# Side-chain requirements of a minibinder against coproheme decarboxylase

A protein surface rich in charged and polar groups is difficult to bind, because each group that gives up its water needs a compensating partner. The site considered here, on coproheme decarboxylase from Chloroflexota, posed this problem, with acidic, basic and amide side chains interspersed among a few aromatic rings and prolines.

Target sequence: MPNIEYGDYVKFSFFKARPSWRLLEPSRKSQLREEFSATIQEAGDDAGSPISSFSAVGTRADVDLLLFQSAPSVEAFHATAAAINRTEAAAHFDQPHSYLSLRRKTRYRHGGGNPEVERKDKRYFIVYPMTKTRPWYALSMEERQGMMNDHFRVGHGYPGVTINTTYSFGIDDPEFVVAFETDDPSDFVSLVMDLREVPGAQFTDSETPIFTTIRMPLSEALQAIG

Starting sequence of the 89-residue helical minibinder: GFDALFMENGVGKENRAAFREEARGLAADIFAGFRRRLREKGRDFSDGELQQQLDDLDAAFDEVPDDFEDAMEWVYDFISRRLARLQAR

This is the structural model for those sequences.
């Protein structure tokens, strides 16, 4: 993959409440929510890298919460994870999924495609790992670029959907972690249906699991867990 | 479509007319698809408005960078901003 300039590392951390959380008294849950929230706020402040929170309650059976962090180093994620592990709250949550990835350096200053500078935060965040087949990498650079151009053409027809492709090759199990942002998930359904029809789609090996999540303050996401 | 010659040789004077034609076709396809989806939601814009977007792309084409990746990003940026304006109406 020639000429990629990388930006920040990104971490997608998925949490699921254990049965033991369900058995806690309401006042104890409140204390643990406050501990967890304070820990996450401090970790984001210490890293200079705010941590965004999303609820998966009701959209996935195996995940309640997604935390997303973008940072210039993997050590930020190590520090965040260590801080979480020191909380009592962490004893009541599993992490069934976790993705480490690398963002492409942002080129946009204003107004187009998928530049972070001009977008407003979207209500829905849809994340999945993705891997191409081995035959994909046997294609010439010309053939791959041609199929990627078709893919980009389709994606840019959906102005309400922000597309973030990150590179996980060699640093986690998938090759990519793709994150889509939209205020209307039906636009994403239509986008994916269109993407299934472009020639490059035949080279997708896996695009699961798919997590549809709802952006909200961490306090609200923690309350939604129960 | 956009071939390897653009990737390797850029979109300078020798390739510029060919790239312009491909970029116009790309824009036409994207705007037509967007209009179809907009109509499904009970909204529309005219054939004349679609043509105006393509004419505006042509009028701005001197601004397109010579590097192929930068040129593609410029074209997609142009299209996306125009789609967002149409969607916001």
């Amino acid at each position: 993959m020639p000429n990629i300039e990388y930006g920040d590392y990104v971490k997608f951390s998925f949490f699921k409440a254990r049965p033991s959380w369900r058995l806690l008294e309401p006042s104890r849950k409140s204390q643990l929510r406050e501990e967890f929230s304070a820990t996450i706020q401090e970790a984001g402040d210490d890293a200079g890298s705010p941590i965004s929170s999303f609820s998966a309650v009701g959209t996935r059976a195996d995940v309640d919460l997604l935390l997303f962090q973008s940072a210039p180093s993997v050590e930020a994620f190590h520090a965040t994870a260590a801080a979480i592990n020191r909380t009592e709250a962490a004893a009541h949550f599993d992490q069934p999924h976790s993705y480490l990835s690398l963002r492409r350096k942002t080129r946009y200053r204003h107004g187009g495609g998928n530049p972070e500078v001009e977008r407003k935060d979207k209500r829905y965040f849809i994340v999945y790992p993705m891997t191409k087949t081995r035959p994909w990498y046997a294609l010439s650079m010309e053939e791959r670029q041609g199929m990627m151009n078709d893919h980009f053409r389709v994606g840019h027809g959906y102005p309400g959907v922000t597309i973030n492709t990150t590179y996980s090759f060699g640093i986690d199990d998938p090759e990519f972690v793709v994150a889509f942002e939209t205020d209307d998930p039906s636009d994403f359904v239509s986008l994916v249906m269109d993407l299934r029809e472009v020639p490059g789609a035949q080279f997708t090996d896996s695009e699961t699991p798919i997590f549809t999540t709802i952006r909200m303050p961490l306090s609200e996401a923690l309350q939604a867990i129960g | 479509g956009f071939d390897a010659l653009f990737m390797e040789n850029g979109v300078g004077k020798e390739n510029r007319a060919a790239f312009r034609e491909e970029a116009r076709g790309l824009a036409a396809d994207i705007f037509a698809g967007f209009r179809r989806r907009l109509r499904e939601k009970g909204r529309d814009f005219s054939d004349g408005e679609l043509q105006q977007q393509l004419d505006d792309l042509d009028a701005a084409f001197d601004e397109v960078p010579d590097d192929f990746e930068d040129a593609m990003e410029w074209v997609y940026d142009f299209i996306s901003r125009r789609l967002a304006r149409l969607q916001a109406r």

Each mutant was built on, and compared with, the best design so far, called the template. All structures and binding changes described here were predicted by computation rather than observed in experiments.

## The polar and nonpolar contacts of helix 4

S80D, in binder helix 4, raised predicted affinity. Serine had only grazed target H156, whereas aspartate packed against that histidine and formed a hydrogen bond with it, plausibly because a carboxylate reaches further and readily accepts a bond from an imidazole. Elsewhere, binder P65 and W74 met target Y108, and binder E73 paired with target R104. This mutant became the template.

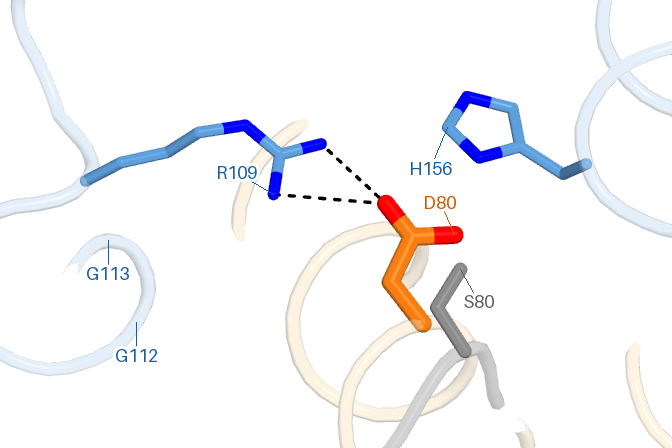
S80D beside target R109, G113 and H156, with the old side chain in gray, the new one in orange and target residues in blue. In every panel, a dashed line is a polar contact in that particular model; the text counts only contacts that most of the models share.

With D70E, in the same helix, predicted binding was essentially unchanged. Aspartate had formed a salt bridge with target R107 and rested against target Y108, while the longer glutamate scarcely met either. Binder E73 also lost its bridge to target R104, although a new contact between binder D77 and target Y108 may have compensated. The template kept D70.

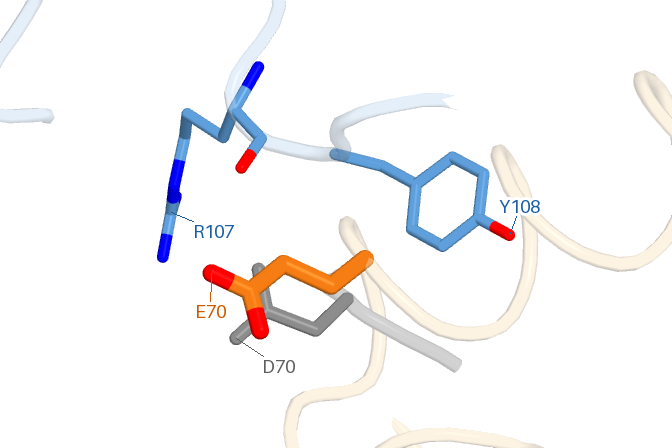
D70E with target R107 and Y108.

Computed binding went down sharply for E69D/D80L. Binder E69 had made only marginal contact with target R107, while D80 had supplied the hydrogen bond to target H156, which leucine cannot form. Loss of that bond was a plausible cause, but the mutant could not be placed reliably on the target, and the two substitutions were not separated.

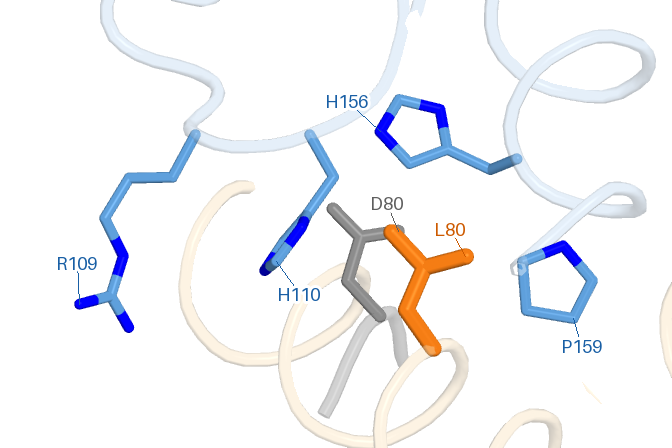
The D80L substitution among target R109, H110, H156 and P159.

E69D/L83F was predicted to destabilize the complex severely. L83, late in binder helix 4, had lain against target G157 and P159, where a rigid phenyl ring might not fit. No dependable binding geometry emerged, however, and the shortened acid at binder position 69, shared with the preceding mutant, could also have been responsible. Neither double mutant was retained.

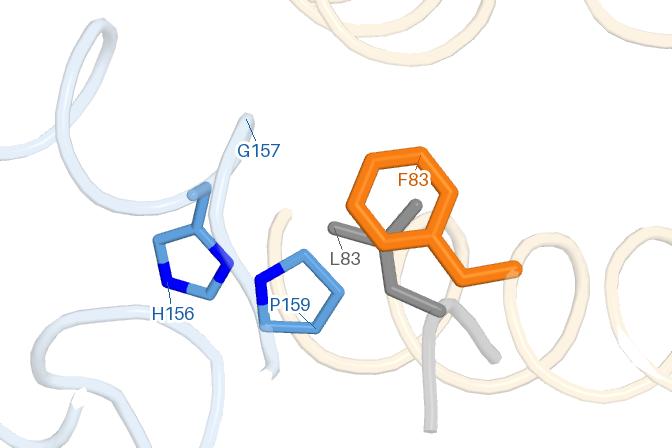
The L83F substitution near target H156, G157 and P159.

## The face against the target helix

G33T/F68Y improved predicted binding and was adopted as the template. Neither original residue had held a steady target contact. In binder helix 2, T33 now packed against target G157 and Y158, offering surface that glycine lacks, while Y68 in helix 4 brushed target N149.

The binder also shifted. Its D3 gained a hydrogen bond to target N149, its R36 paired with target D194, and its R37 exchanged a backbone hydrogen bond at target G157 for one at S186. Binder P65 left target Y108, and binder E73 lost its bridge to target R104. The gain could not be assigned to either substitution alone.

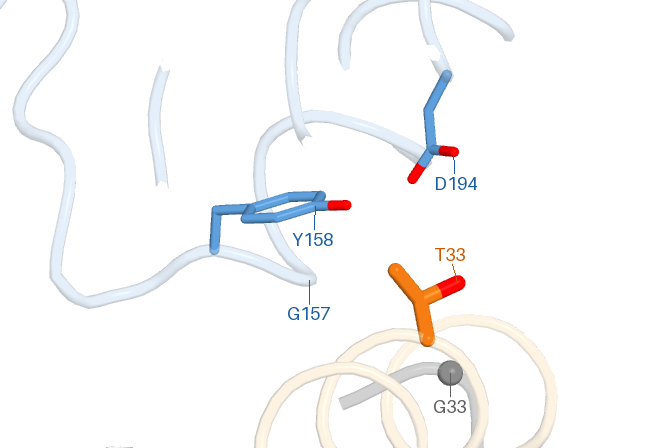
The G33T substitution with target G157, Y158 and D194.

Predicted affinity fell with Y76F, and the template kept its tyrosine. This helix 4 residue had packed against target H156, and phenylalanine preserved that contact while adding target F152. The contacts therefore did not explain the decline, although the hydroxyl may have suited the partly polar surroundings.

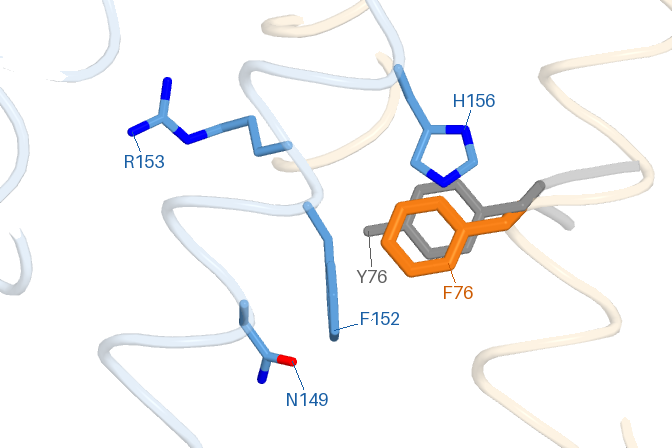
Y76F facing target N149, F152, R153 and H156.

D3V, in binder helix 1, was expected to enhance affinity and was carried forward. Aspartate had formed a hydrogen bond with target N149, whereas valine settled against target Q145. Binder Y68 also gained packing against that glutamine, and binder E73 against target R107. A compact nonpolar group may have served better here because one hydrogen bond did not repay the cost of stripping water from a carboxylate.

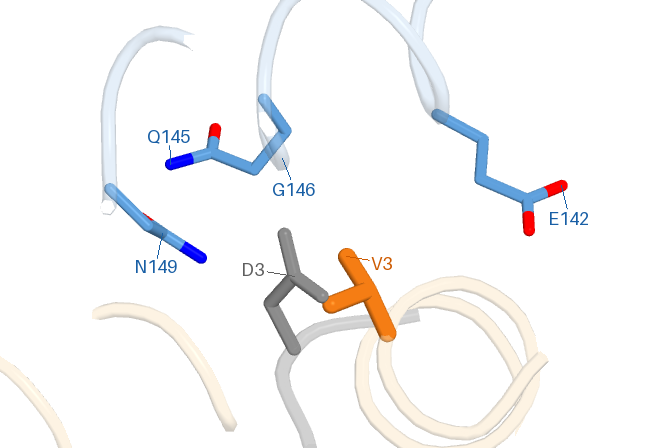
D3V alongside target E142, Q145, G146 and N149.

## The amino terminus and the contacts with target loops

Computed binding went up with G1S/F2L, and both substitutions entered the template. Neither position, at the binder's amino terminus and the start of helix 1, held a persistent target contact before or after, and binder E73 lost its packing and salt bridge with target R107. The contacts offered no explanation for the gain, though an effect on the start of the helix was conceivable.

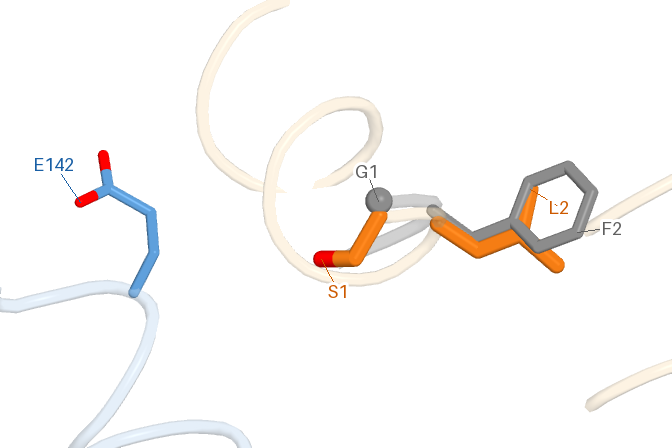
G1S/F2L with target E142.

K41G reduced predicted binding and was set aside. From binder helix 2, lysine had formed salt bridges with target D184 and D187, which glycine could not replace, and binder R37 also lost a hydrogen bond to target S186. New bridges from binder D70 and R85 to target R107 and E116, respectively, apparently did not make up for the missing positive charge at this acidic patch.

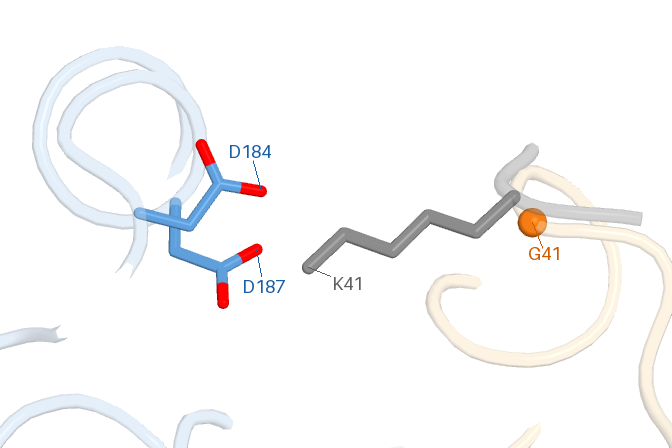
K41G opposite target D184 and D187.

For L83W, predicted affinity fell steeply, so leucine stayed. Both side chains packed against target P159, and the only contact lost was a hydrogen bond from binder R37 to target S186. These changes hardly accounted for so large an effect. Since the mutant containing L83F had also fared poorly, one inference was that aromatic bulk prevented close seating against this loop.

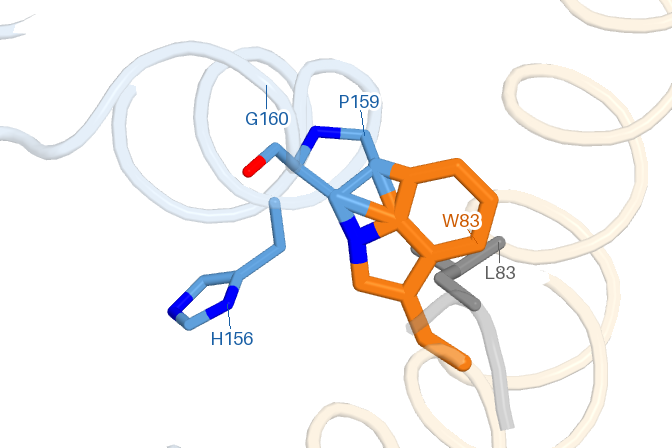
L83W beside target H156, P159 and G160.

## The center of the interface

D80H was predicted to destabilize the complex greatly and was not retained. Aspartate had maintained its hydrogen bond with target H156, but the substituted histidine found no lasting partner. Together with the serine and leucine variants, this suggested that binder position 80 favored a compact, negatively charged acceptor, and that polarity alone was insufficient.

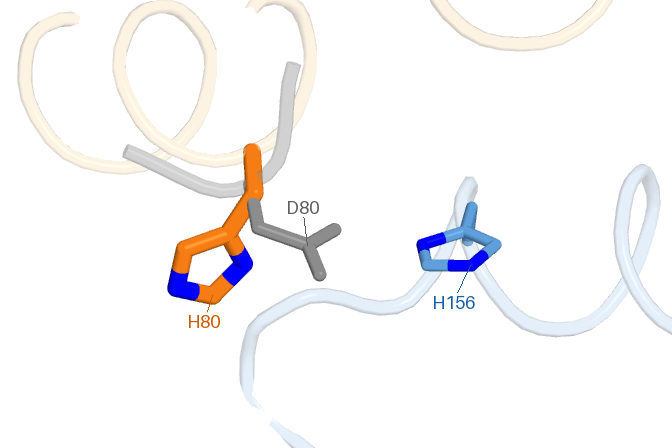
D80H with target H156.

Predicted binding was much reduced by L26G/Y76Q, leaving the template as it was. L26 in binder helix 2 had rested against target R153, and the ring of binder Y76 lay against target F152 and H156 in this template. The mutant had no reliable placement. Glycine may have weakened the helix as well as removing a contact, and glutamine lacks an aromatic face, but their individual contributions remained unresolved.

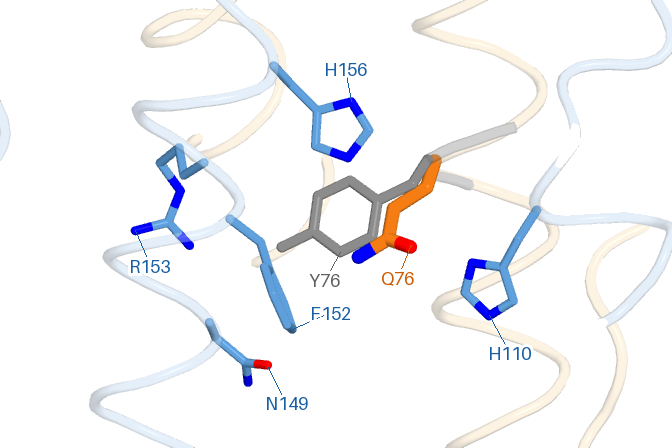
The Y76Q substitution among target H110, N149, F152, R153 and H156.

## The amide and charged patches

V3F was expected to reduce affinity substantially, and valine was kept. Valine had packed against target Q145, whereas phenylalanine only skimmed target N149. Binder M7, a helical turn away, lost its contacts with target M141, E142 and Q145. The larger ring probably displaced helix 1, implying that the advantage of valine over aspartate depended on size as well as hydrophobicity.

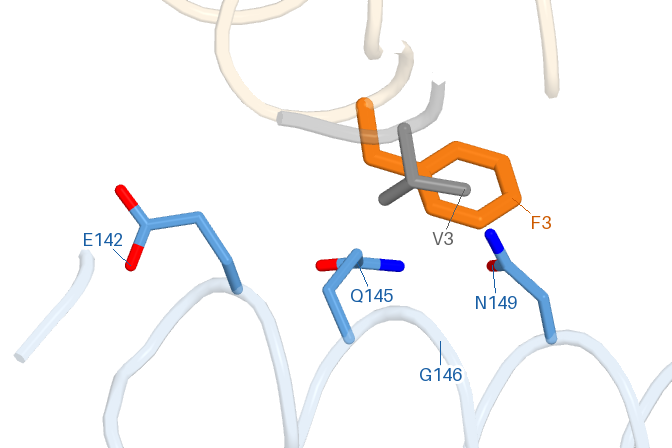
V3F next to target E142, Q145, G146 and N149.

With R36Y, in binder helix 2, computed binding went down. Arginine had provided a hydrogen bond to target Y158 and a salt bridge to target D194, and tyrosine made no steady contact. Binder R37 took over both partners but gave up its bridge to target D187 and a hydrogen bond to target S186, while binder T33 parted from target Y158. One arginine apparently could not cover the whole acidic patch, and the template kept both.

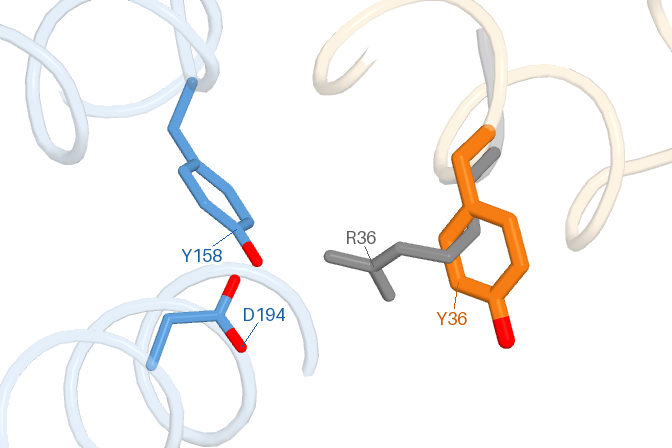
R36Y near target Y158 and D194.

Y68D caused a large fall in predicted affinity and was discarded. In the template, this helix 4 tyrosine packed against target Q145 and formed a hydrogen bond with target N149, but aspartate engaged neither. The binder shifted, separating its A4, M7 and Y76 from target E142, M141 and F152, respectively. New packing against target R109, H110 and S186 did not compensate, suggesting that the reach and surface of the ring helped to orient the binder.

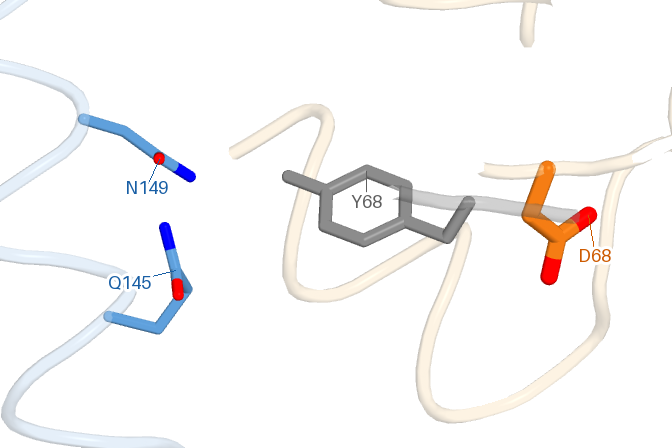
Y68D with target Q145 and N149.

L26V left predicted binding about the same and was not adopted. Leucine had packed against target R153, which the shorter valine hardly reached. Salt bridges appeared between binder D29 and that arginine, and between binder E69 and target R107, perhaps offsetting the lost packing.

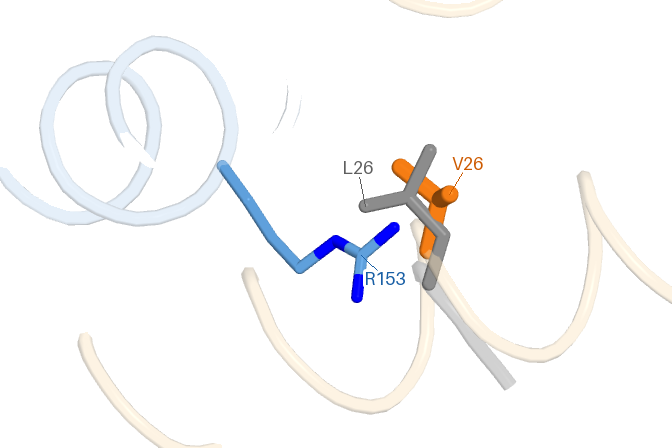
L26V beside target R153.

## The interface as a whole

The best design carried G1S/F2L/D3V/G33T/F68Y/S80D. Its predicted binding was greatly improved over the start, and its interface was modelled with confidence.

Final sequence: SLVALFMENGVGKENRAAFREEARGLAADIFATFRRRLREKGRDFSDGELQQQLDDLDAAFDEVPDDYEDAMEWVYDFIDRRLARLQAR

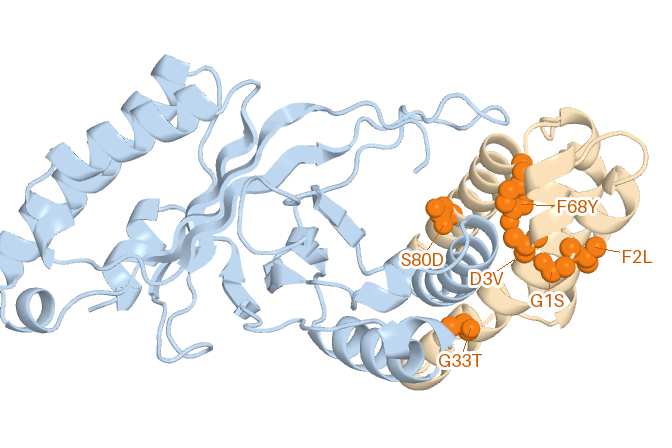
The final complex, with the target in pale blue, the binder in pale orange and side chains differing from the start as orange spheres.

At the center of the site, the predictions favored aspartate at binder position 80 to hydrogen-bond with target H156, and tyrosine at 76 to lie against target F152 and H156. The acidic patch of target D184, D187 and D194 was best served by long, basic side chains, supplied by binder R36, R37 and K41. Around target Q145 and N149, the preferred arrangement combined a small hydrophobic residue at binder position 3 with M7 and Y68. Binder T33 added packing against target G157 and Y158, although its benefit was seen only together with Y68.

The predictions disfavored aromatic bulk at binder positions 3 and 83, where valine and leucine fared better, as well as loss of positive charge at 36 or 41, histidine at 80, aspartate at 68 and removal of the hydroxyl at 76. Conservative substitutions at binder positions 26 and 70 were tolerated but brought no predicted gain.